The target is the antitoxin Xre/MbcA/ParS-like toxin-binding domain-containing protein from Gammaproteobacteria.

Target sequence: MATSPNDVSLFKTNAVALKLFLHIANEWQLTPVQRRQLFSFLTNQQYEAWMSGELNSEHTDLLILASQLMNIYKQLHQIFADPIQANRWIFKSNSELQGLSGYDLILQKSLVGATDLNSYLASQVN

Starting nanobody, numbered sequentially along the chain: QVQLVESGGGLVQAGGSLRLSCTASGYTINVDLMAWYRQAPGKERELVAAIVSDFSTYYADSVKGRFTISRDNTKNTVSLQMDSLKPEDTAVYYCNAIYIDFRRFTVSEFWGQGTQVTVSS

Predicted structure:
């Protein structure tokens, strides 16, 4: 049986996204519940497959969110010289975000929230 | 620069076994994913087996139960134990590694030169 090039690419892409997400989640000290809630658009079966390194199907929203989290993480470390401060910021209430933390904004608005947070942080770099 | 060195290929009778090995050399950094691909003449390269996390592995359906991928916990070495070999397993087997730089969030991919596995009837 011939293997589809798309199937091979999807597995690898999902696995890389997993490694990137787990690194960020560990640095931000997200609990398992907090990790799961970020990806609420995935079914439980899809999320568990992803966590096990076995996800082999297309999930564009997963890849977009993982990429946006990566950019948020990078910008925080550009803004804050102290890595502890950078990693703790995601949970700090912020008056410019109407009292929400960065994590709350993502939870409230999903991909749109992550986009808004990236734009906010980009304005703070420099 | 990471370079992958494969070994263990060769000629074997159907029903036999081979153990492929792949070591990432020239390394100062552990690679994040290691995998085996294969390419038979006239076919596209296909994923055979991968180690995605310390305890998570993936196998193509065609090799499940016959092949076992393993990684040395202290080294950037991955092995593929290939049992109950069939003529259909004849291919060039390639080691693949992915390194993720978590400071820059860049992804680098490395391929070995391949090792021939030939399974005769």
């Amino acid at each position: 049986m011939a293997t589809s090039p798309n199937d091979v690419s999807l597995f690898k892409t999902n696995a890389v996204a997993l490694k990137l997400f787990l690194h960020i989640a560990n640095e931000w000290q997200l609990t398992p519940v907090q990790r799961r809630q970020l990806f609420s658009f995935l079914t439980n079966q899809q999320y568990e497959a992803w966590m096990s390194g076995e996800l082999n199907s297309e999930h564009t929203d997963l890849l977009i969110l993982a990429s946006q989290l990566m950019n948020i993480y990078k910008q925080l470390h550009q803004i804050f010289a102290d890595p502890i401060q950078a990693n703790r910021w995601i949970f700090k209430s912020n008056s410019e975000l109407q009292g929400l933390s960065g994590y709350d904004l993502i939870l409230q608005k999903s991909l749109v929230g992550a986009t808004d947070l990236n734009s906010y942080l980009a304005s703070q770099v420099n | 620069q990471v370079q992958l060195v494969e070994s263990g290929g060769g000629l074997v009778q159907a029903g036999g076994s081979l153990r492929l090995s792949c070591t990432a050399s020239g390394y100062t950094i552990n690679v994040d994913l290691m995998a085996w691909y294969r390419q038979a003449p006239g076919k596209e390269r296909e994923l055979v087996a991968a180690i995605v996390s310390d305890f998570s592995t993936y196998y193509a359906d065609s090799v499940k139960g016959r092949f076992t991928i393993s990684r040395d916990n202290t080294k950037n070495t991955v092995s593929l134990q290939m049992d109950s070999l069939k003529p259909e397993d004849t291919a060039v087997y390639y080691c693949n590694a992915i390194y993720i730089d978590f400071r820059r969030f860049t992804v680098s991919e490395f391929w070995g030169q391949g090792t021939q596995v030939t399974v005769s009837s």

All structures and binding effects described here are computational predictions, not measurements.

## Step 1: I to T at position 98

With I to T at position 98 in CDR3, estimated affinity was lower than that of the running best, here the starting design. Isoleucine had rested against target K12 and V16, whereas the threonine variant could not be placed reliably. A smaller, more polar side chain probably covered that helical surface less well.

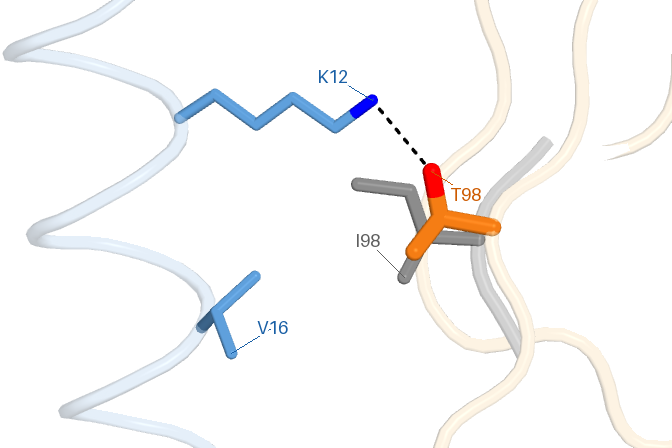
I to T at position 98 near target K12 and V16, with the old side chain gray, the new one orange and target residues blue. Dashes in these pictures mark polar contacts in a single prediction; a bond that most other predictions lack is treated as absent in the text.

## Step 2: L to I at position 33

Changing L to I at position 33 in CDR1 gave a complex predicted to be more stable, and this became the running best. Both side chains touched target A15 and K19, so those contacts don't explain the gain. Isoleucine branches closer to the backbone and may have fitted the helix more snugly.

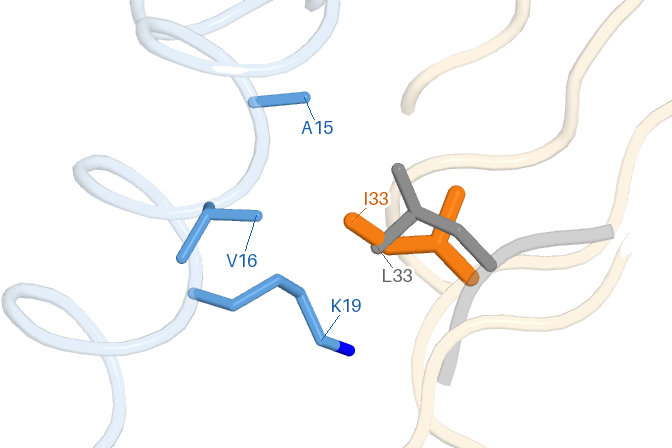
L to I at position 33, with target A15, V16 and K19.

## Step 3: F to G at position 102

F to G at position 102 in CDR3 was predicted to impair binding severely. The ring had lain across target K19, L20 and H23, and without it no dependable binding arrangement emerged. Glycine removes the nonpolar surface and makes a loop more flexible, and either could have contributed.

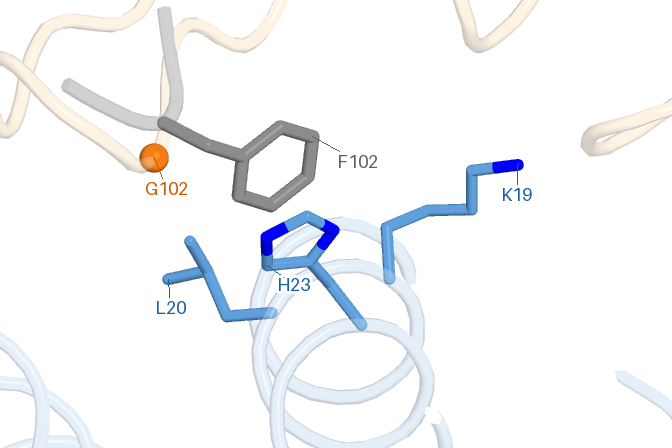
F to G at position 102, with the variant laid onto the earlier pose beside target K19, L20 and H23.

## Step 4: Y to S at position 58

Y to S at position 58 in CDR2 put the estimated affinity below that of the running best. Serine still touched target F11, as tyrosine had, and binder I100 gained contact with target V16. Serine offers much less surface to a neighboring aromatic ring, which likely explains the decline.

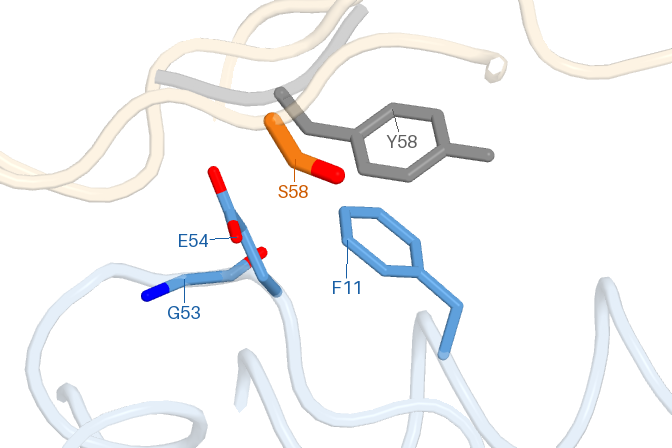
Y to S at position 58, with target F11, G53 and E54.

## Step 5: F to T at position 102

With F to T at position 102, the modelled complex was less stable. The nanobody adopted a different pose, in which threonine met target Q68 instead of K19, L20 and H23. Together with step 3, this suggested that a large nonpolar side chain here helped hold CDR3 in place.

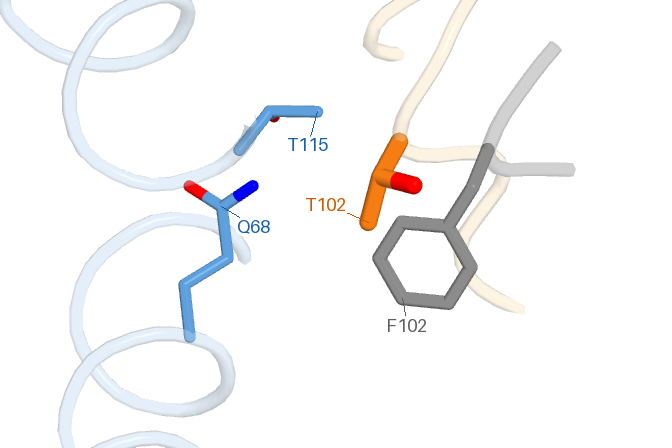
F to T at position 102, with the old binder laid onto the new pose near target Q68 and T115.

## Step 6: S to R at position 56

S to R at position 56 in CDR2 was predicted to improve binding, and it joined I33 in the running best. Serine had touched target S52. Arginine kept that contact, reached G53 and hydrogen-bonded to the target's M51 backbone. Binder Y58 also picked up target E54, and binder I100 picked up V16. Arginine's long reach and hydrogen-bond donors plausibly suited this spot, where a helix gives way to a loop and backbone carbonyls are often exposed.

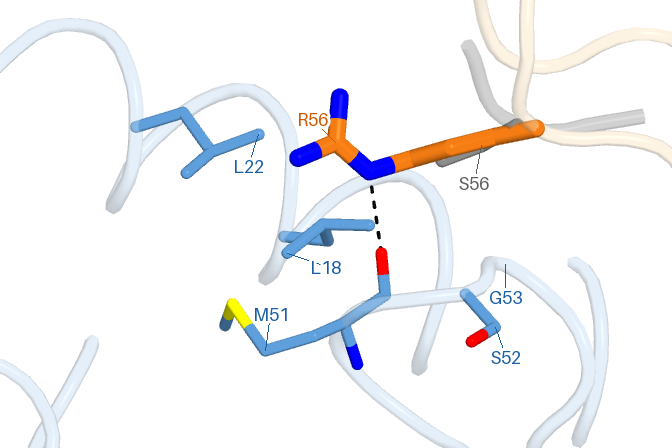
S to R at position 56, with target L18, L22, M51, S52 and G53.

## Step 7: D to N at position 32

For D to N at position 32 in CDR1, estimated affinity fell far below that of the running best. Aspartate had sat against target K19, and the asparagine variant had no trustworthy pose. Since the two are almost the same size, losing the negative charge beside a lysine was a plausible cause, although the running best showed no salt bridge there.

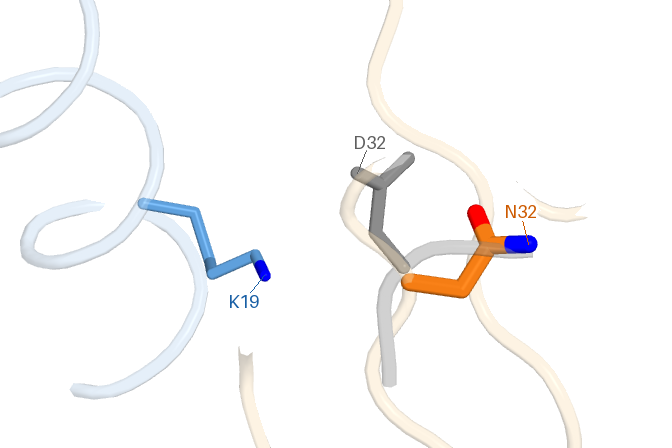
D to N at position 32, with the variant laid onto the earlier pose beside target K19.

## Step 8: I to Y at position 98

Once the binder acquired I to Y at position 98, the predicted complex was much less stable. Tyrosine reached the same target residues, K12 and V16, but binder I100 lost its contact with V16. The ring may have crowded the site. With threonine also unfavorable, this position seemed to prefer a medium-sized aliphatic side chain.

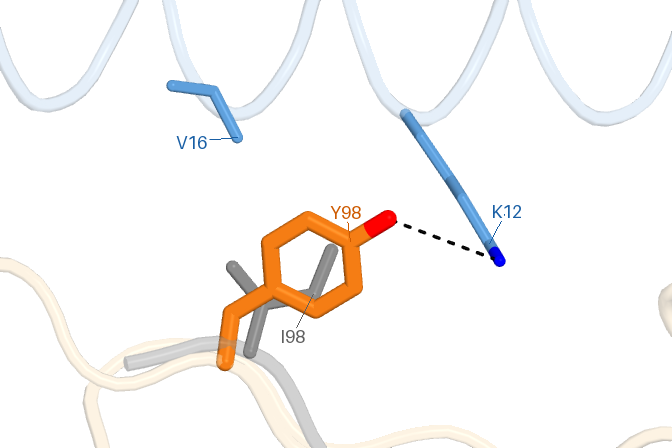
I to Y at position 98, with target K12 and V16.

## Step 9: I to Y at position 100

I to Y at position 100 in CDR3 was expected to weaken binding a great deal. Isoleucine had nestled against target V16 and K19, while the tyrosine variant's placement was uncertain. Too little room for a long, rigid ring is a reasonable guess, but there was no reliable structure to check it against.

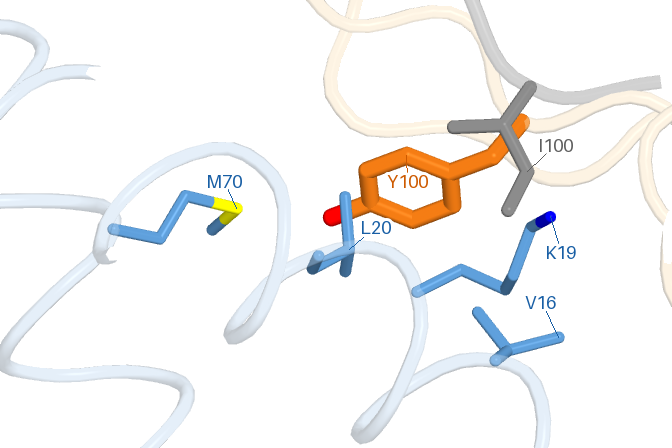
I to Y at position 100, with the variant laid onto the earlier pose near target V16, K19, L20 and M70.

## Step 10: F to G at position 105

The variant with F to G at position 105 in CDR3 had a far lower estimated affinity than the running best. Phenylalanine had fitted among target L20, M70, Y73 and K74, whereas glycine only grazed M70, N71 and K74.

The pose shifted too. Binder I33 lost target K19, binder L47 traded target F11 for V8, and binder V52 lost its backbone hydrogen bond to K19. New links formed, a salt bridge from binder D32 to K19 and a hydrogen bond from binder Y37 to target K12, but apparently could not replace the ring as an anchor.

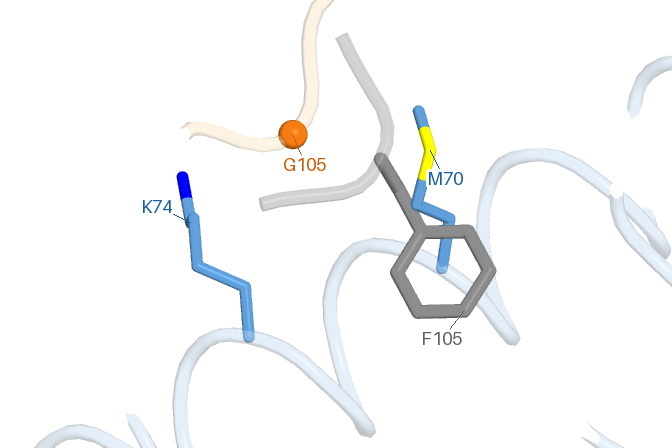
F to G at position 105, with the old binder laid onto the new pose near target M70 and K74.

## Step 11: E to D at position 109

With E to D at position 109 in CDR3, the computed complex was about as stable as before, and the running best kept glutamate. Aspartate lost the close packing against target K12 but preserved the salt bridge to it. Charge seemed to matter more than length, perhaps because lysine is flexible enough to meet either acid.

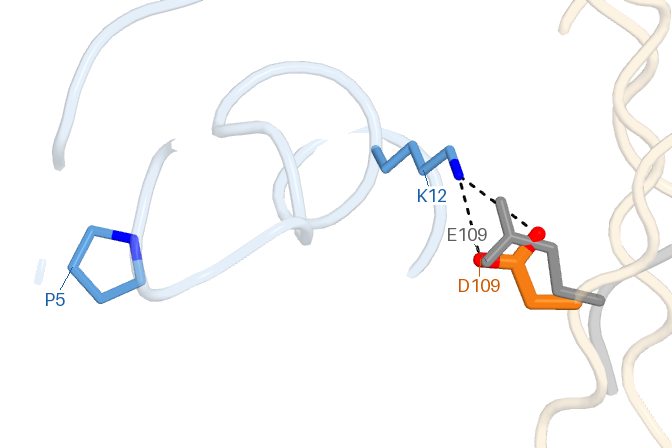
E to D at position 109, with target P5 and K12.

## Step 12: F to E at position 110

F to E at position 110 in CDR3 was predicted to impair binding. Neither residue made a lasting contact with the target, although binder I100 lost touch with target V16. Direct contacts at position 110 don't explain the result; the phenylalanine may have supported the loop's shape from within the nanobody.

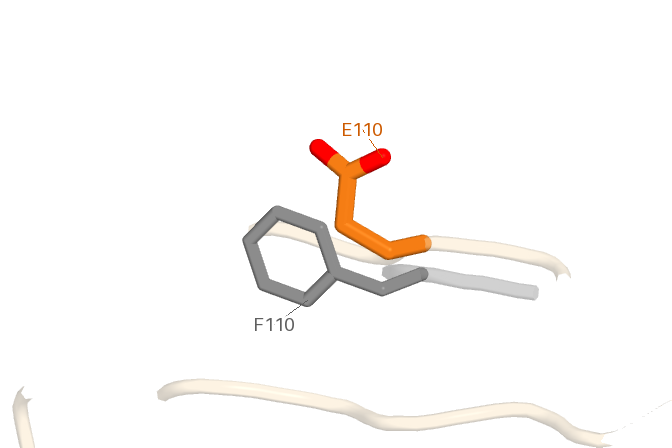
F to E at position 110, with no target residue close enough to be drawn.

## Step 13: D to Y at position 32

D to Y at position 32 left the estimated affinity far below that of the running best. Where aspartate had touched target K19, tyrosine met A15, V16 and K19 and hydrogen-bonded to the A15 backbone. However, the pose moved, and binder I33 lost those same residues. Binder Y37 gained a hydrogen bond to target K12, and binder L47 reached target V8.

Tyrosine appeared to take over its neighbor's place on the helix. Like asparagine, it also removed the negative charge near K19.

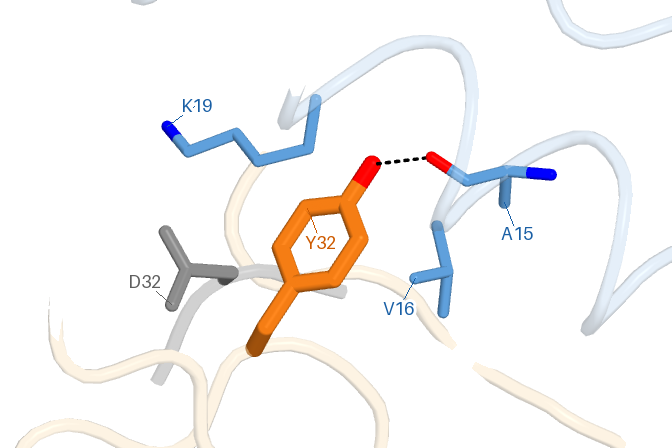
D to Y at position 32, with target A15, V16 and K19.

## Step 14: F to I at position 105

Putting F to I at position 105 into the binder made the predicted complex less stable. Isoleucine retained target L20 and M70 but no longer reached Y73 or K74, while binder I100 gained L20. The penalty was milder than with glycine, consistent with a hydrophobic site that isoleucine filled only partly.

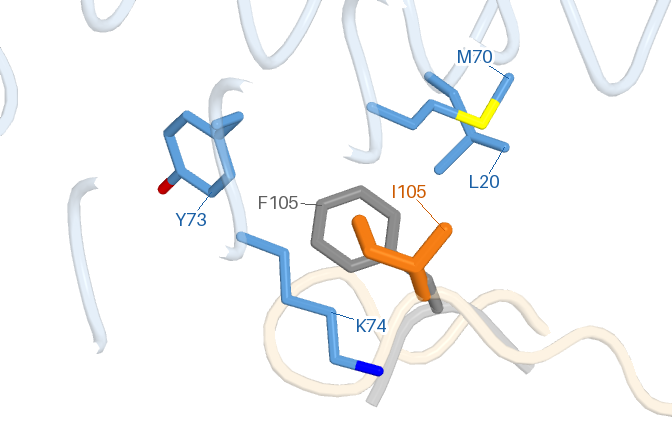
F to I at position 105, with target L20, M70, Y73 and K74.

## Step 15: V to W at position 107

V to W at position 107 in CDR3 was predicted to improve binding, and the mutation was carried into the running best. Valine had only brushed target V16. Tryptophan settled against it, and binder I100 gained contact with target L20. Unlike positions 98 and 100, this one apparently had spare room for a large ring to cover more nonpolar surface.

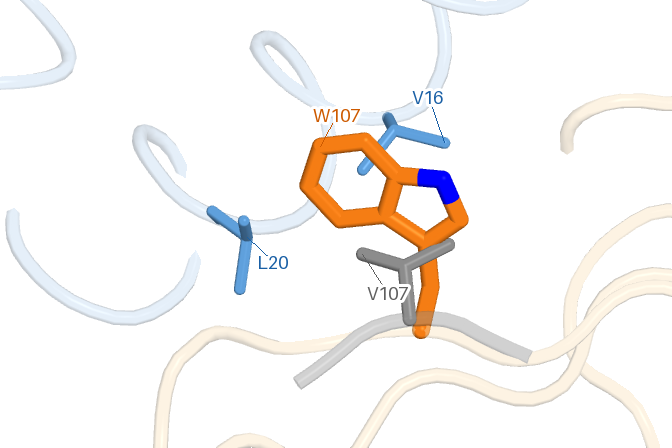
V to W at position 107, with target V16 and L20.

## Step 16: R to F at position 56

With R to F at position 56, estimated affinity was far lower than that of the running best. Arginine had hydrogen-bonded to the target's M51 backbone and lain along S52 and G53, while the phenylalanine variant found no convincing pose. Its side chain cannot donate a hydrogen bond as serine and arginine can, so polarity probably mattered here as well as reach.

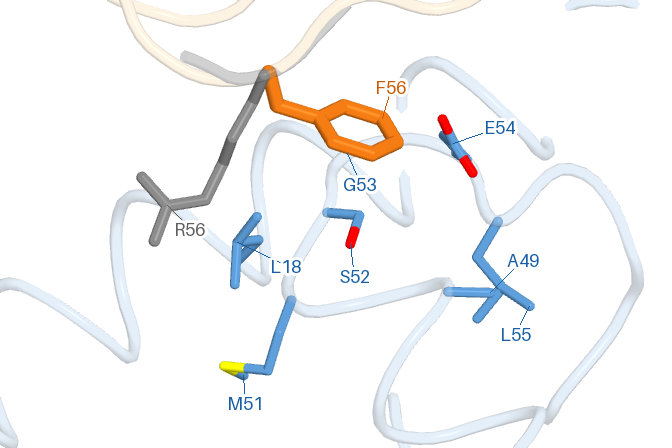
R to F at position 56, with the variant laid onto the earlier pose near target L18, A49, M51, S52, G53, E54 and L55.

## The final design

The best design came from step 15 and combined L to I at position 33, S to R at position 56 and V to W at position 107. It was predicted to bind far better than the starting nanobody, and its interface was modelled with confidence.

Final sequence: QVQLVESGGGLVQAGGSLRLSCTASGYTINVDIMAWYRQAPGKERELVAAIVSDFRTYYADSVKGRFTISRDNTKNTVSLQMDSLKPEDTAVYYCNAIYIDFRRFTWSEFWGQGTQVTVSS

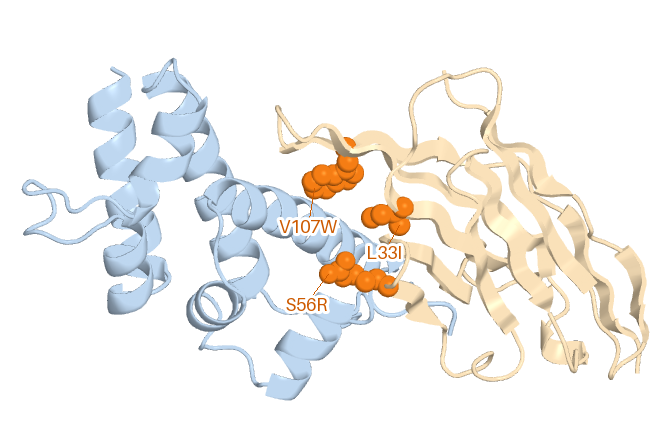
The whole final complex, with the target pale blue, the binder pale orange and side chains that differ from the start as orange spheres.

## What the target wants

The predictions favored close-fitting nonpolar cover along the target helix carrying A15, V16, K19 and L20. That meant isoleucine at binder positions 33, 98 and 100, with tryptophan at 107. Binder F102 and F105 looked like anchors, the first by target H23 and the second extending to M70, Y73 and K74. Around target F11, tyrosine was preferred to serine at binder position 58. Binder L47, A50 and V52 also met that ring, and Y37 met target V8, but these were never varied.

Among polar groups, the models favored aspartate at binder position 32 beside target K19 and arginine at 56 reaching the target's M51 backbone. Either acid served at 109, opposite target K12.

The predictions argued against shrinking the aromatics at binder positions 58, 102 and 105, placing threonine at 98, or swapping F110 for an acid despite its lack of steady target contact. They also disfavored tyrosine at 32, 98 or 100, asparagine at 32 and phenylalanine at 56. An added ring was predicted to help only at 107, where the original side chain had fallen just short of the target's surface.